# An antibody Fv against the BMP1 CUB domain

The starting design is an antibody Fv that sits against a CUB domain of mouse bone morphogenetic protein 1 (BMP1), using all three VH CDR loops together with CDR-L1 and CDR-L3.

Starting design: VH: QITLKESGPTLVKPTQTLTLTCTVSGFSLTNKYIHWIRQPPGKALEWLGVIYSGDSAYYNAAFMSRLTITKDNSKNQVVLTMNNMDPVDTATYYCARTAKNKNGLGYWGQGTLVTVSS VL: DIQMTQSPSSLSASVGDRVTITCKASQDVFNVLAWYQQKPGKAPKLLIYDATKRATGVPDRFSGSGYGTDFTFTISSLQPEDIATYFCQQLMGSEKTFGQGTKLEIK

Target: CGGFLTKLNGSITSPGWPKEYPPNKNCIWQLVAPTQYRISLQFDFFETEGNDVCKYDFVEVRSGLTADSKLHGKFCGSEKPEVITSQYNNMRVEFKSDNTVSKKGFKAHFFS

Folding the sequences together gives this model.
């Protein structure tokens, strides 16, 4: 799971989609578009285990390619995020699952 | 029941800084975008900006030099700060969020009219 | 940013008429477009989200269509209570821009 993606549009999913995601996964997608573009991420489905701080399972979205890039948000639970648009021509998406309860996960499309 | 309510001064003098507070209830502010929109009397809606998690805010480019949006999750509040107010900034100011699982602003505050004059 | 051009700017129609309002985006916004109704002195009310889907409690006479850059909002049979200003908004880009609005009046 994860990868370095340079397509102008495409999709990403939690591992095992459309079935429940496995425990103990850490998937990182690095999305890169041409310099004049921005990347938008739209979730079609979203369900992870989670609490107010998303300690266990989450999807984390950043403007940039590194773990230190500016955070858009960290998401968990059953309400899907709004469309997220990167401030740059790249975006980092991280999915993490812990060793316990799994849910169906997510499916998202990205556009440039 | 999800509610949003704008509060702050209704009269501001030119050059002063406007501070408006959006107080929310019925949902966790932690993972929700709060949008600010304004409407000059008799004119179109103008999107001002949005804030999400922590330090993530996006602004209308025309306002970004004088606009700051922050939030305090423990107080269920989002704060709009706009520097160097001018009479053309006279408008009704709204805070809003998307409807659950929809790409559209389904929950709006009632709005607060801010007048900028000497 | 993505500009939204809404037309007409004003419209006068009779009760029972079919009313059509259009929005055109300067860039592809896919289906990420909403339509709002605003009555004088009130906050906007969401009518249509994701270009074609009615929000909860919105009567069937209101509909939306389109994808990409060209969008249409329709009132199939105009009612007296539909006097309002209507706005589109794209939510695809980083700036969530509104159309200029259409003021609808009853003849």
């Amino acid at each position: 799971c994860g990868g370095f993606l340079t397509k102008l549009n495409g999709s990403i999913t939690s591992p095992g989609w459309p079935k429940e995601y496995p425990p103990n996964k850490n998937c990182i997608w690095q999305l890169v578009a041409p310099t004049q573009y921005r990347i938008s991420l739209q979730f079609d489905f979203f369900e992870t285990e989670g609490n107010d701080v998303c300690k266990y399972d989450f999807v984390e979205v950043r403007s940039g390619l590194t773990a230190d890039s500016k955070l858009h948000g960290k998401f968990c639970g059953s309400e899907k995020p709004e469309v997220i648009t990167s401030q740059y021509n790249n975006m980092r998406v991280e999915f993490k699952s812990d060793n316990t309860v799994s849910k169906k996960g997510f499916k998202a499309h990205f556009f440039s | 029941q999800i509610t949003l309510k704008e509060s702050g001064p209704t009269l501001v003098k030119p050059t002063q800084t406007l501070t408006l507070t959006c107080t929310v209830s019925g949902f966790s502010l932690t993972n929700k975008y709060i949008h600010w929109i304004r409407q000059p009397p008799g004119k179109a809606l103008e999107w001002l900006g949005v804030i999400y998690s922590g330090d993530s805010a996006y602004y209308n480019a025309a306002f970004m030099s004088r606009l700051t949006i922050t939030k305090d999750n423990s107080k269920n509040q989002v704060v709009l700060t706009m520097n160097n107010m001018d009479p053309v900034d006279t408008a009704t100011y709204y805070c809003a969020r998307t409807a659950k699982n929809k790409n559209g602003l389904g929950y709006w505050g009632q709005g607060t009219l801010v007048t900028v004059s000497s | 940013d993505i500009q939204m051009t809404q037309s007409p700017s004003s419209l006068s129609a009779s009760v029972g008429d079919r009313v059509t309002i259009t929005c055109k985006a300067s860039q592809d916004v896919f289906n990420v477009l909403a339509w709002y109704q605003q009555k004088p002195g009130k906050a906007p009310k969401l009518l249509i989200y994701d270009a074609t889907k009615r929000a909860t409690g919105v009567p069937d006479r209101f509909s939306g269509s389109g994808y990409g850059t060209d969008f249409t909002f329709t009132i199939s049979s105009l009612q007296p209570e539909d006097i309002a200003t209507y706005f589109c908004q794209q939510l695809m880009g980083s700036e969530k821009t509104f159309g200029q609005g259409t003021k609808l009046e009853i003849k």

Numbering runs sequentially along each chain. Binder residues are marked VH or VL, and unmarked residues belong to the target.

VH Lys32 and VH Arg97 form salt bridges with Glu79, VH His35 hydrogen-bonds to Glu82, and CDR-H2 gathers around His72. VL covers Ser40, Val83, Thr85 and Phe111. All structures and outcomes here are computed predictions; no binding was measured.

## 1. VH D55Y and VH S56L

What do larger side chains do in CDR-H2?

Result: The variant is predicted to bind worse. VH Asp55 only grazes Leu71, while VH Ser56 hydrogen-bonds to its backbone and rests against His72. Leucine lacks serine's hydroxyl, which may matter, but the new pose is uncertain and neither change is isolated.

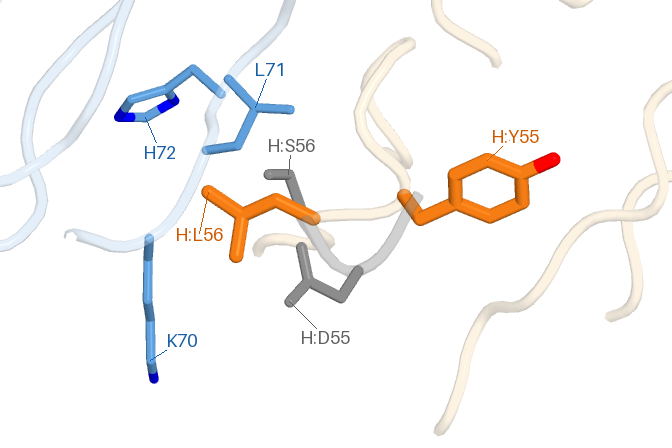
VH D55Y and VH S56L near Lys70, Leu71 and His72, with old side chains gray, new ones orange and target residues blue. Throughout, dashed lines are the polar contacts of just the one model drawn; only those that persist from model to model count as bonds in the text.

## 2. VH Y33D and VH Y52W

What if one tyrosine becomes an acid and another a larger ring?

Result: The pair is predicted to be very harmful. VH Tyr33 originally lies against Glu82, and VH Tyr52 against His72. Aspartate might repel Glu82, although the variant cannot be placed reliably and either change could contribute.

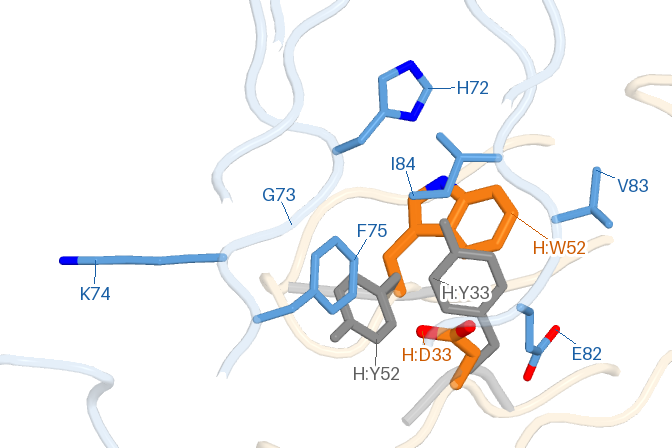
VH Y33D and VH Y52W overlaid on the earlier pose, near His72, Phe75 and Glu82.

## 3. VH Y52N

How does a small amide fare beside His72?

Result: It is predicted to destabilize the complex. The new contacts are uncertain, but asparagine probably cannot replace the broad surface that tyrosine offers His72.

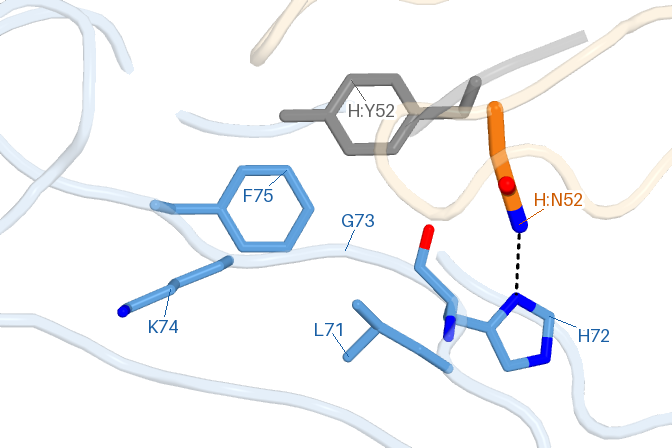
VH Y52N beside the target strand from Leu71 to Phe75.

## 4. VH N101W

What does tryptophan do in CDR-H3?

Result: Much worse binding is predicted. VH Asn101 contacts Lys80 and hydrogen-bonds to its backbone. A bulky indole may be unable to keep that geometry, though no dependable pose emerges.

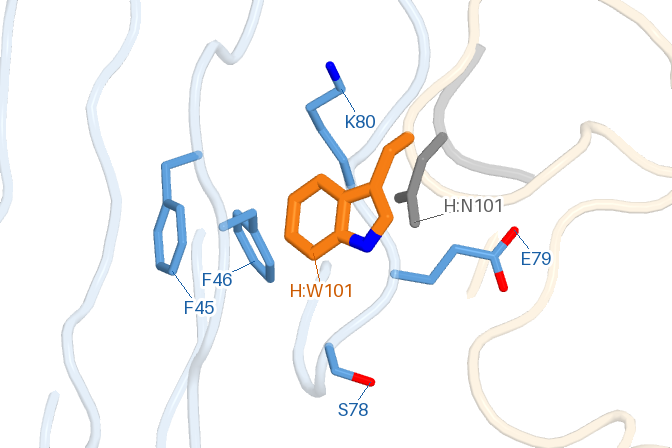
VH N101W near Phe45, Phe46, Glu79 and Lys80.

## 5. VH D55P and VL V32D

What follows from proline in CDR-H2 and aspartate in CDR-L1?

Result: Together they are predicted to destabilize the complex greatly. VH Asp55 is peripheral, whereas VL Val32 makes a hydrophobic contact with Val83. A charge there could be costly, as could proline's backbone constraint; the unresolved pose cannot distinguish these explanations.

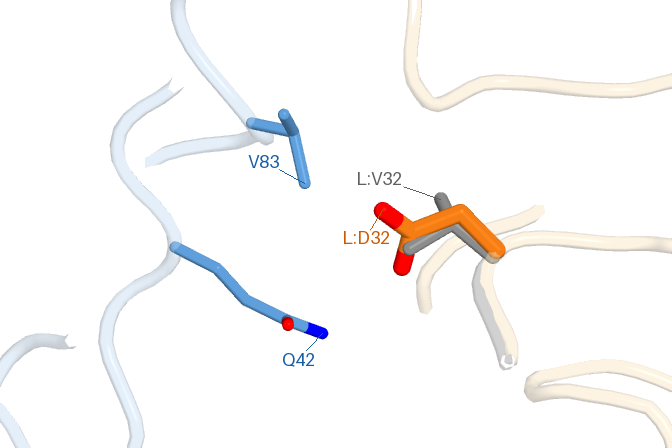
VL V32D overlaid on the earlier pose, beside Gln42 and Val83.

## 6. VH N101D

What happens when this amide becomes an acid?

Result: The change is predicted to be harmful. Aspartate keeps asparagine's shape but loses its side-chain hydrogen-bond donor. With the variant's placement uncertain, the fate of the bond to Lys80 is unknown.

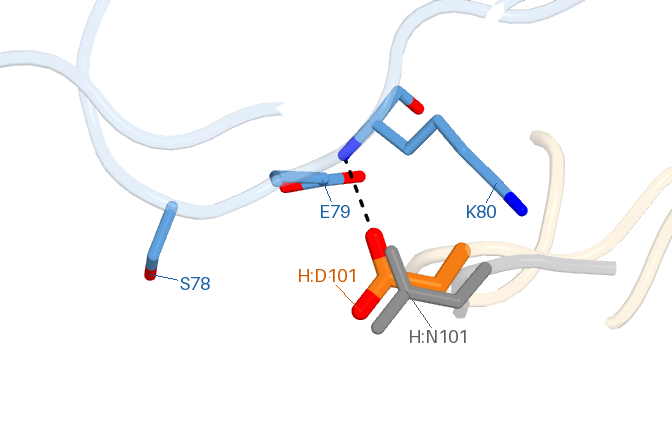
VH N101D beside Ser78, Glu79 and Lys80.

## 7. VH T30I and VL S94L

How do hydrophobic side chains compare with these small polar ones?

Result: This variant is predicted to bind far better and becomes the working design. VL Ser94 only skims Thr85, while leucine settles against Thr85 and Gln87. VH position 30 exchanges contact with Asp52 for light touches on Asp52, Val53 and Lys74. Leucine's added packing is a plausible explanation, but the changes are not separated.

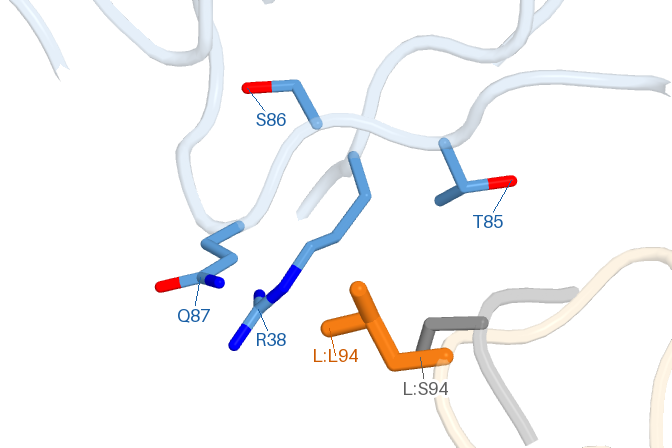
VL S94L near Arg38, Thr85, Ser86 and Gln87.

## 8. VH N101T

What does a branched polar residue do beside Lys80?

Result: Threonine is predicted to be very harmful. It keeps the working design's contacts with Glu79 and Lys80 but loses the hydrogen bond to the Lys80 backbone, perhaps because its reach is shorter. The bond from VH His35 to Glu82 also disappears.

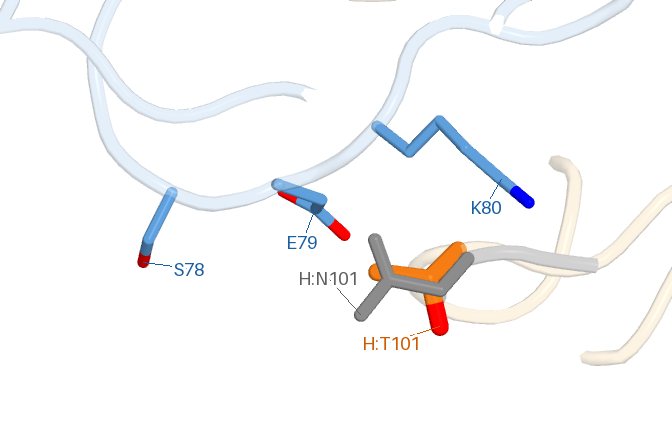
VH N101T beside Ser78, Glu79 and Lys80.

## 9. VH A57Y

What does an aromatic ring do at the edge of the interface?

Result: Strong destabilization is predicted. Alanine brushes Lys70, whereas tyrosine finds no lasting partner. VH Tyr52 gains contacts with Lys74 and Phe75, and VH Ser56 bonds to the His72 backbone, but VH Ser53 loses its backbone bond to His72 and VH Tyr58 leaves Gln87. The added bulk seems to rearrange the loop's contacts unfavorably.

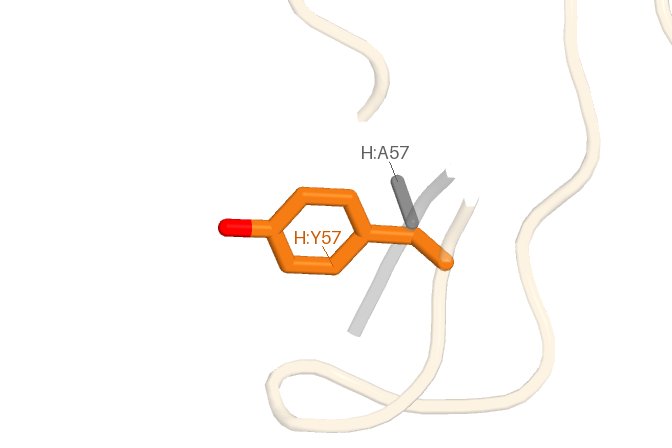
VH A57Y, with the old binder overlaid on the new pose and no target residue close enough to draw.

## 10. VH Y52W

How does this larger ring fare as a single change?

Result: It is predicted to be helpful and joins the working design. Tyrosine contacts His72, while tryptophan also reaches Lys70 and Gln87, probably thanks to its broader face. This casts suspicion on VH Y33D in variant 2, although the background differs.

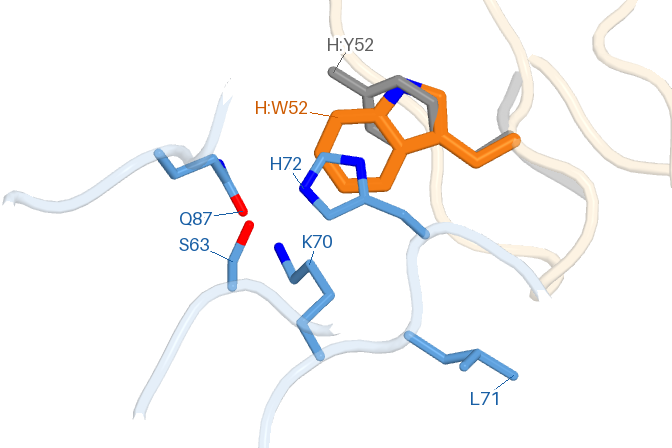
VH Y52W among Lys70, His72 and Gln87.

## 11. VH G54E

What if this glycine gains an acidic side chain?

Result: The variant is predicted to bind much worse. Glycine makes a backbone-to-backbone hydrogen bond with His72; glutamate holds no steady contact. The pose shifts, separating VH Lys32 from Glu79 and VH Trp52 from Lys70, and VH Ser53 loses a bond to His72. Glycine's small size or flexibility may allow this close approach.

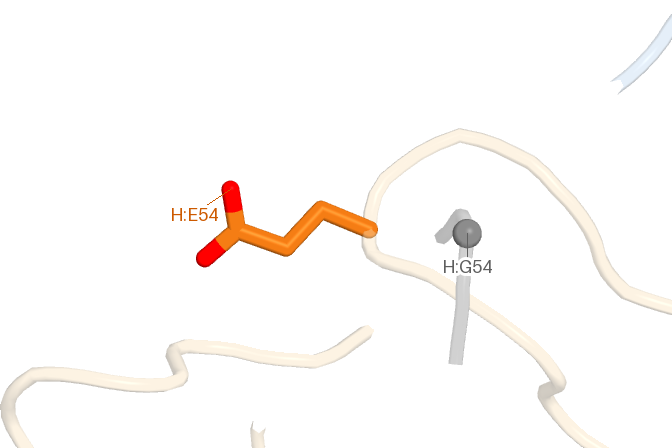
VH G54E, with the old binder overlaid on the new pose and no target residue within drawing range.

## 12. VH S56T and VL D50Y

What comes of an extra methyl in CDR-H2 and a ring in CDR-L2?

Result: The combination is predicted to be harmful. VH Ser56 rests against Lys70, but threonine only grazes Lys70 and Leu71. VL Tyr50 stays as loosely engaged with Gln42 as aspartate, adding faint touches on Lys80 and Val83. VH Asn103 gains contact with Val83 while VH Asn101 loses Glu79. Neither change can be singled out.

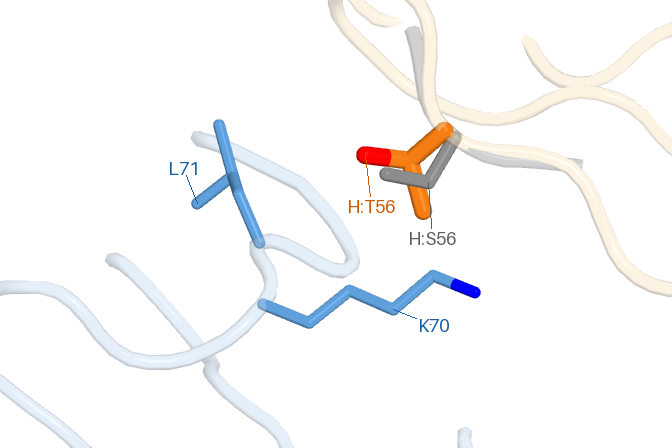
VH S56T beside Lys70 and Leu71.

## 13. VL M92R

How does arginine compare with methionine in CDR-L3?

Result: Arginine is predicted to stabilize the complex and is carried forward. It gives up methionine's contact with Phe111, keeps the backbone bond to Thr85, and hydrogen-bonds through its side chain to Ser40 and the Arg38 backbone. Its long reach and donor-rich tip appear to suit this polar patch. VH Asn103 also gains contact with Val83.

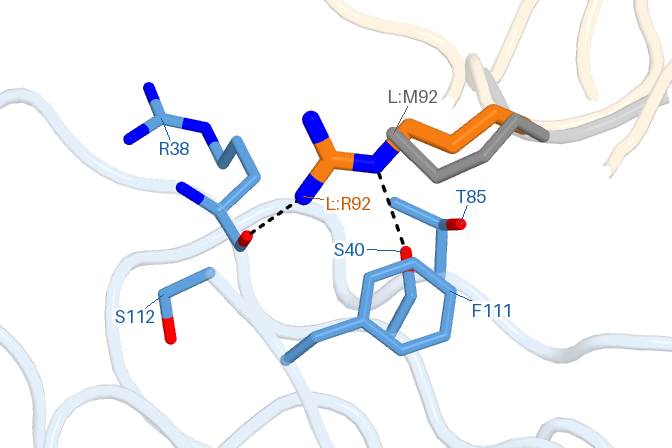
VL M92R among Arg38, Ser40, Thr85 and Phe111.

## 14. VH N101D

How does this aspartate behave in the current working design?

Result: It is predicted to be harmless, with no clear gain, and is not kept. Contact with Lys80 and the bond to its backbone survive, while contact with Glu79 and the bond between VH Gly54 and His72 are lost. The contrast with variant 6 suggests that context matters, though the contacts do not show why.

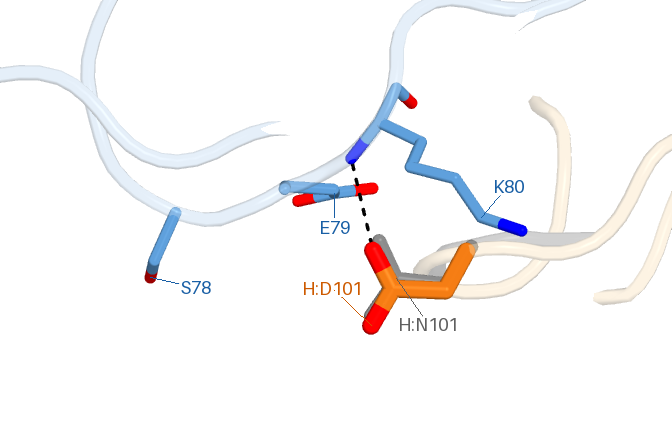
VH N101D near Ser78, Glu79 and Lys80.

## 15. VL F30K

What happens when lysine faces Phe111?

Result: Far worse binding is predicted. Lysine still meets Phe111, but a flexible, charged chain is probably a poor substitute for an aromatic ring. VL Arg92 also switches its bond from the backbone of Arg38 to that of Ser112, and VH Asn103 loses its packing against Val83.

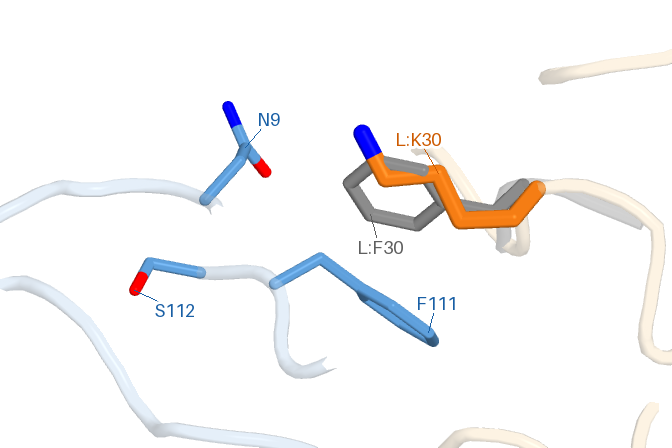
VL F30K near Asn9, Phe111 and Ser112.

## 16. VL R92L and VL L94D

What if CDR-L3 loses a positive charge and gains a negative one?

Result: The pair is predicted to be severely destabilizing. Leucine cannot reproduce arginine's side-chain bonds to Arg38 and Ser40, and aspartate lacks the nonpolar surface that VL Leu94 sets against Thr85 and Gln87. Either loss could matter, but the new pose is unreliable.

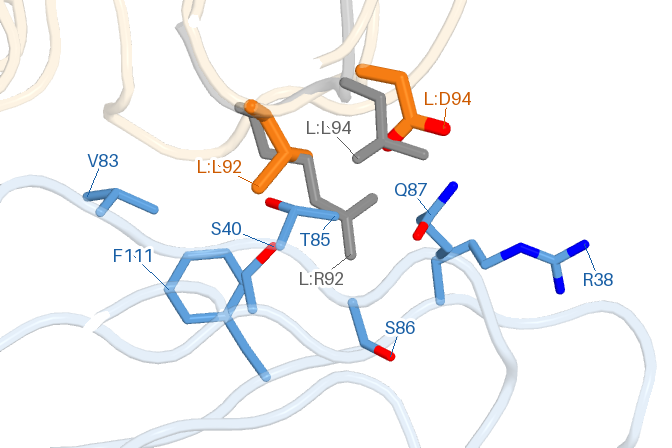
VL R92L and VL L94D overlaid on the earlier pose, near Arg38, Ser40, Thr85 and Gln87.

## 17. VH K100M

What does removing a positive charge beside Glu79 do?

Result: The change is predicted to be essentially neutral, and lysine stays. Both residues lie against Glu79 without a salt bridge, suggesting that this position contributes mainly packing.

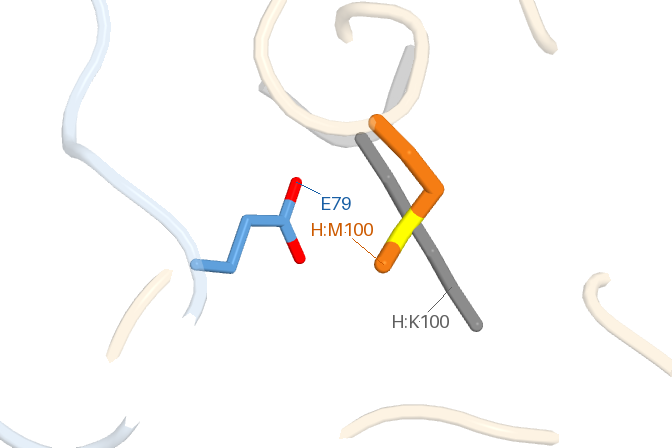
VH K100M beside Glu79.

## What this target wants from a binder

The best design is variant 13, carrying VH T30I, VH Y52W, VL M92R and VL S94L. It has a confidently modelled interface and is predicted to bind far better than the start.

Final design: VH: QITLKESGPTLVKPTQTLTLTCTVSGFSLINKYIHWIRQPPGKALEWLGVIWSGDSAYYNAAFMSRLTITKDNSKNQVVLTMNNMDPVDTATYYCARTAKNKNGLGYWGQGTLVTVSS VL: DIQMTQSPSSLSASVGDRVTITCKASQDVFNVLAWYQQKPGKAPKLLIYDATKRATGVPDRFSGSGYGTDFTFTISSLQPEDIATYFCQQLRGLEKTFGQGTKLEIK

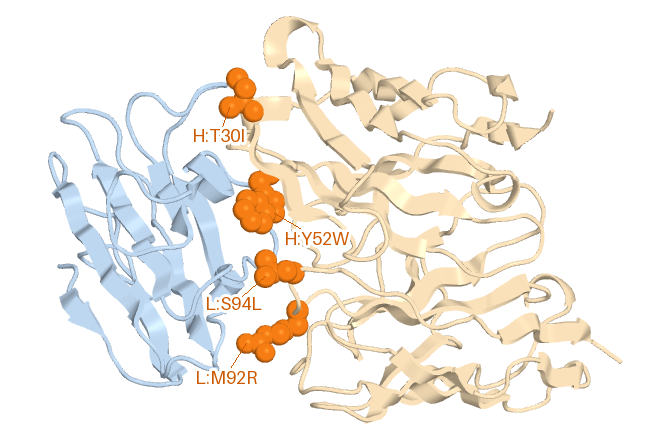
The final complex, with the target pale blue, the binder pale orange and side chains that differ from the start as orange spheres.

Along the Lys70 to His72 strand, the predictions favor a broad aromatic at VH 52 and a compact neighboring loop, where VH Ser53 and VH Gly54 pair with the target backbone.

Around Glu79 and Glu82, the favored design keeps salt bridges from VH Lys32 and VH Arg97, a hydrogen bond from VH His35 and packing from VH Tyr33. Asparagine is the most dependable residue tried at VH 101, while VH 100 tolerates a long uncharged side chain.

On VL, the predictions favor an aromatic at 30 against Phe111 and a long hydrogen-bond donor at 92. Hydrophobic residues at VL 32 and VL 94 also appear suitable, though that evidence comes from paired changes.

The predictions argue against added bulk at VH 54 or VH 57, a small amide at VH 52, tryptophan or threonine at VH 101, and lysine at VL 30. More tentatively, they also disfavor acids at the packing positions VH 33, VL 32 and VL 94.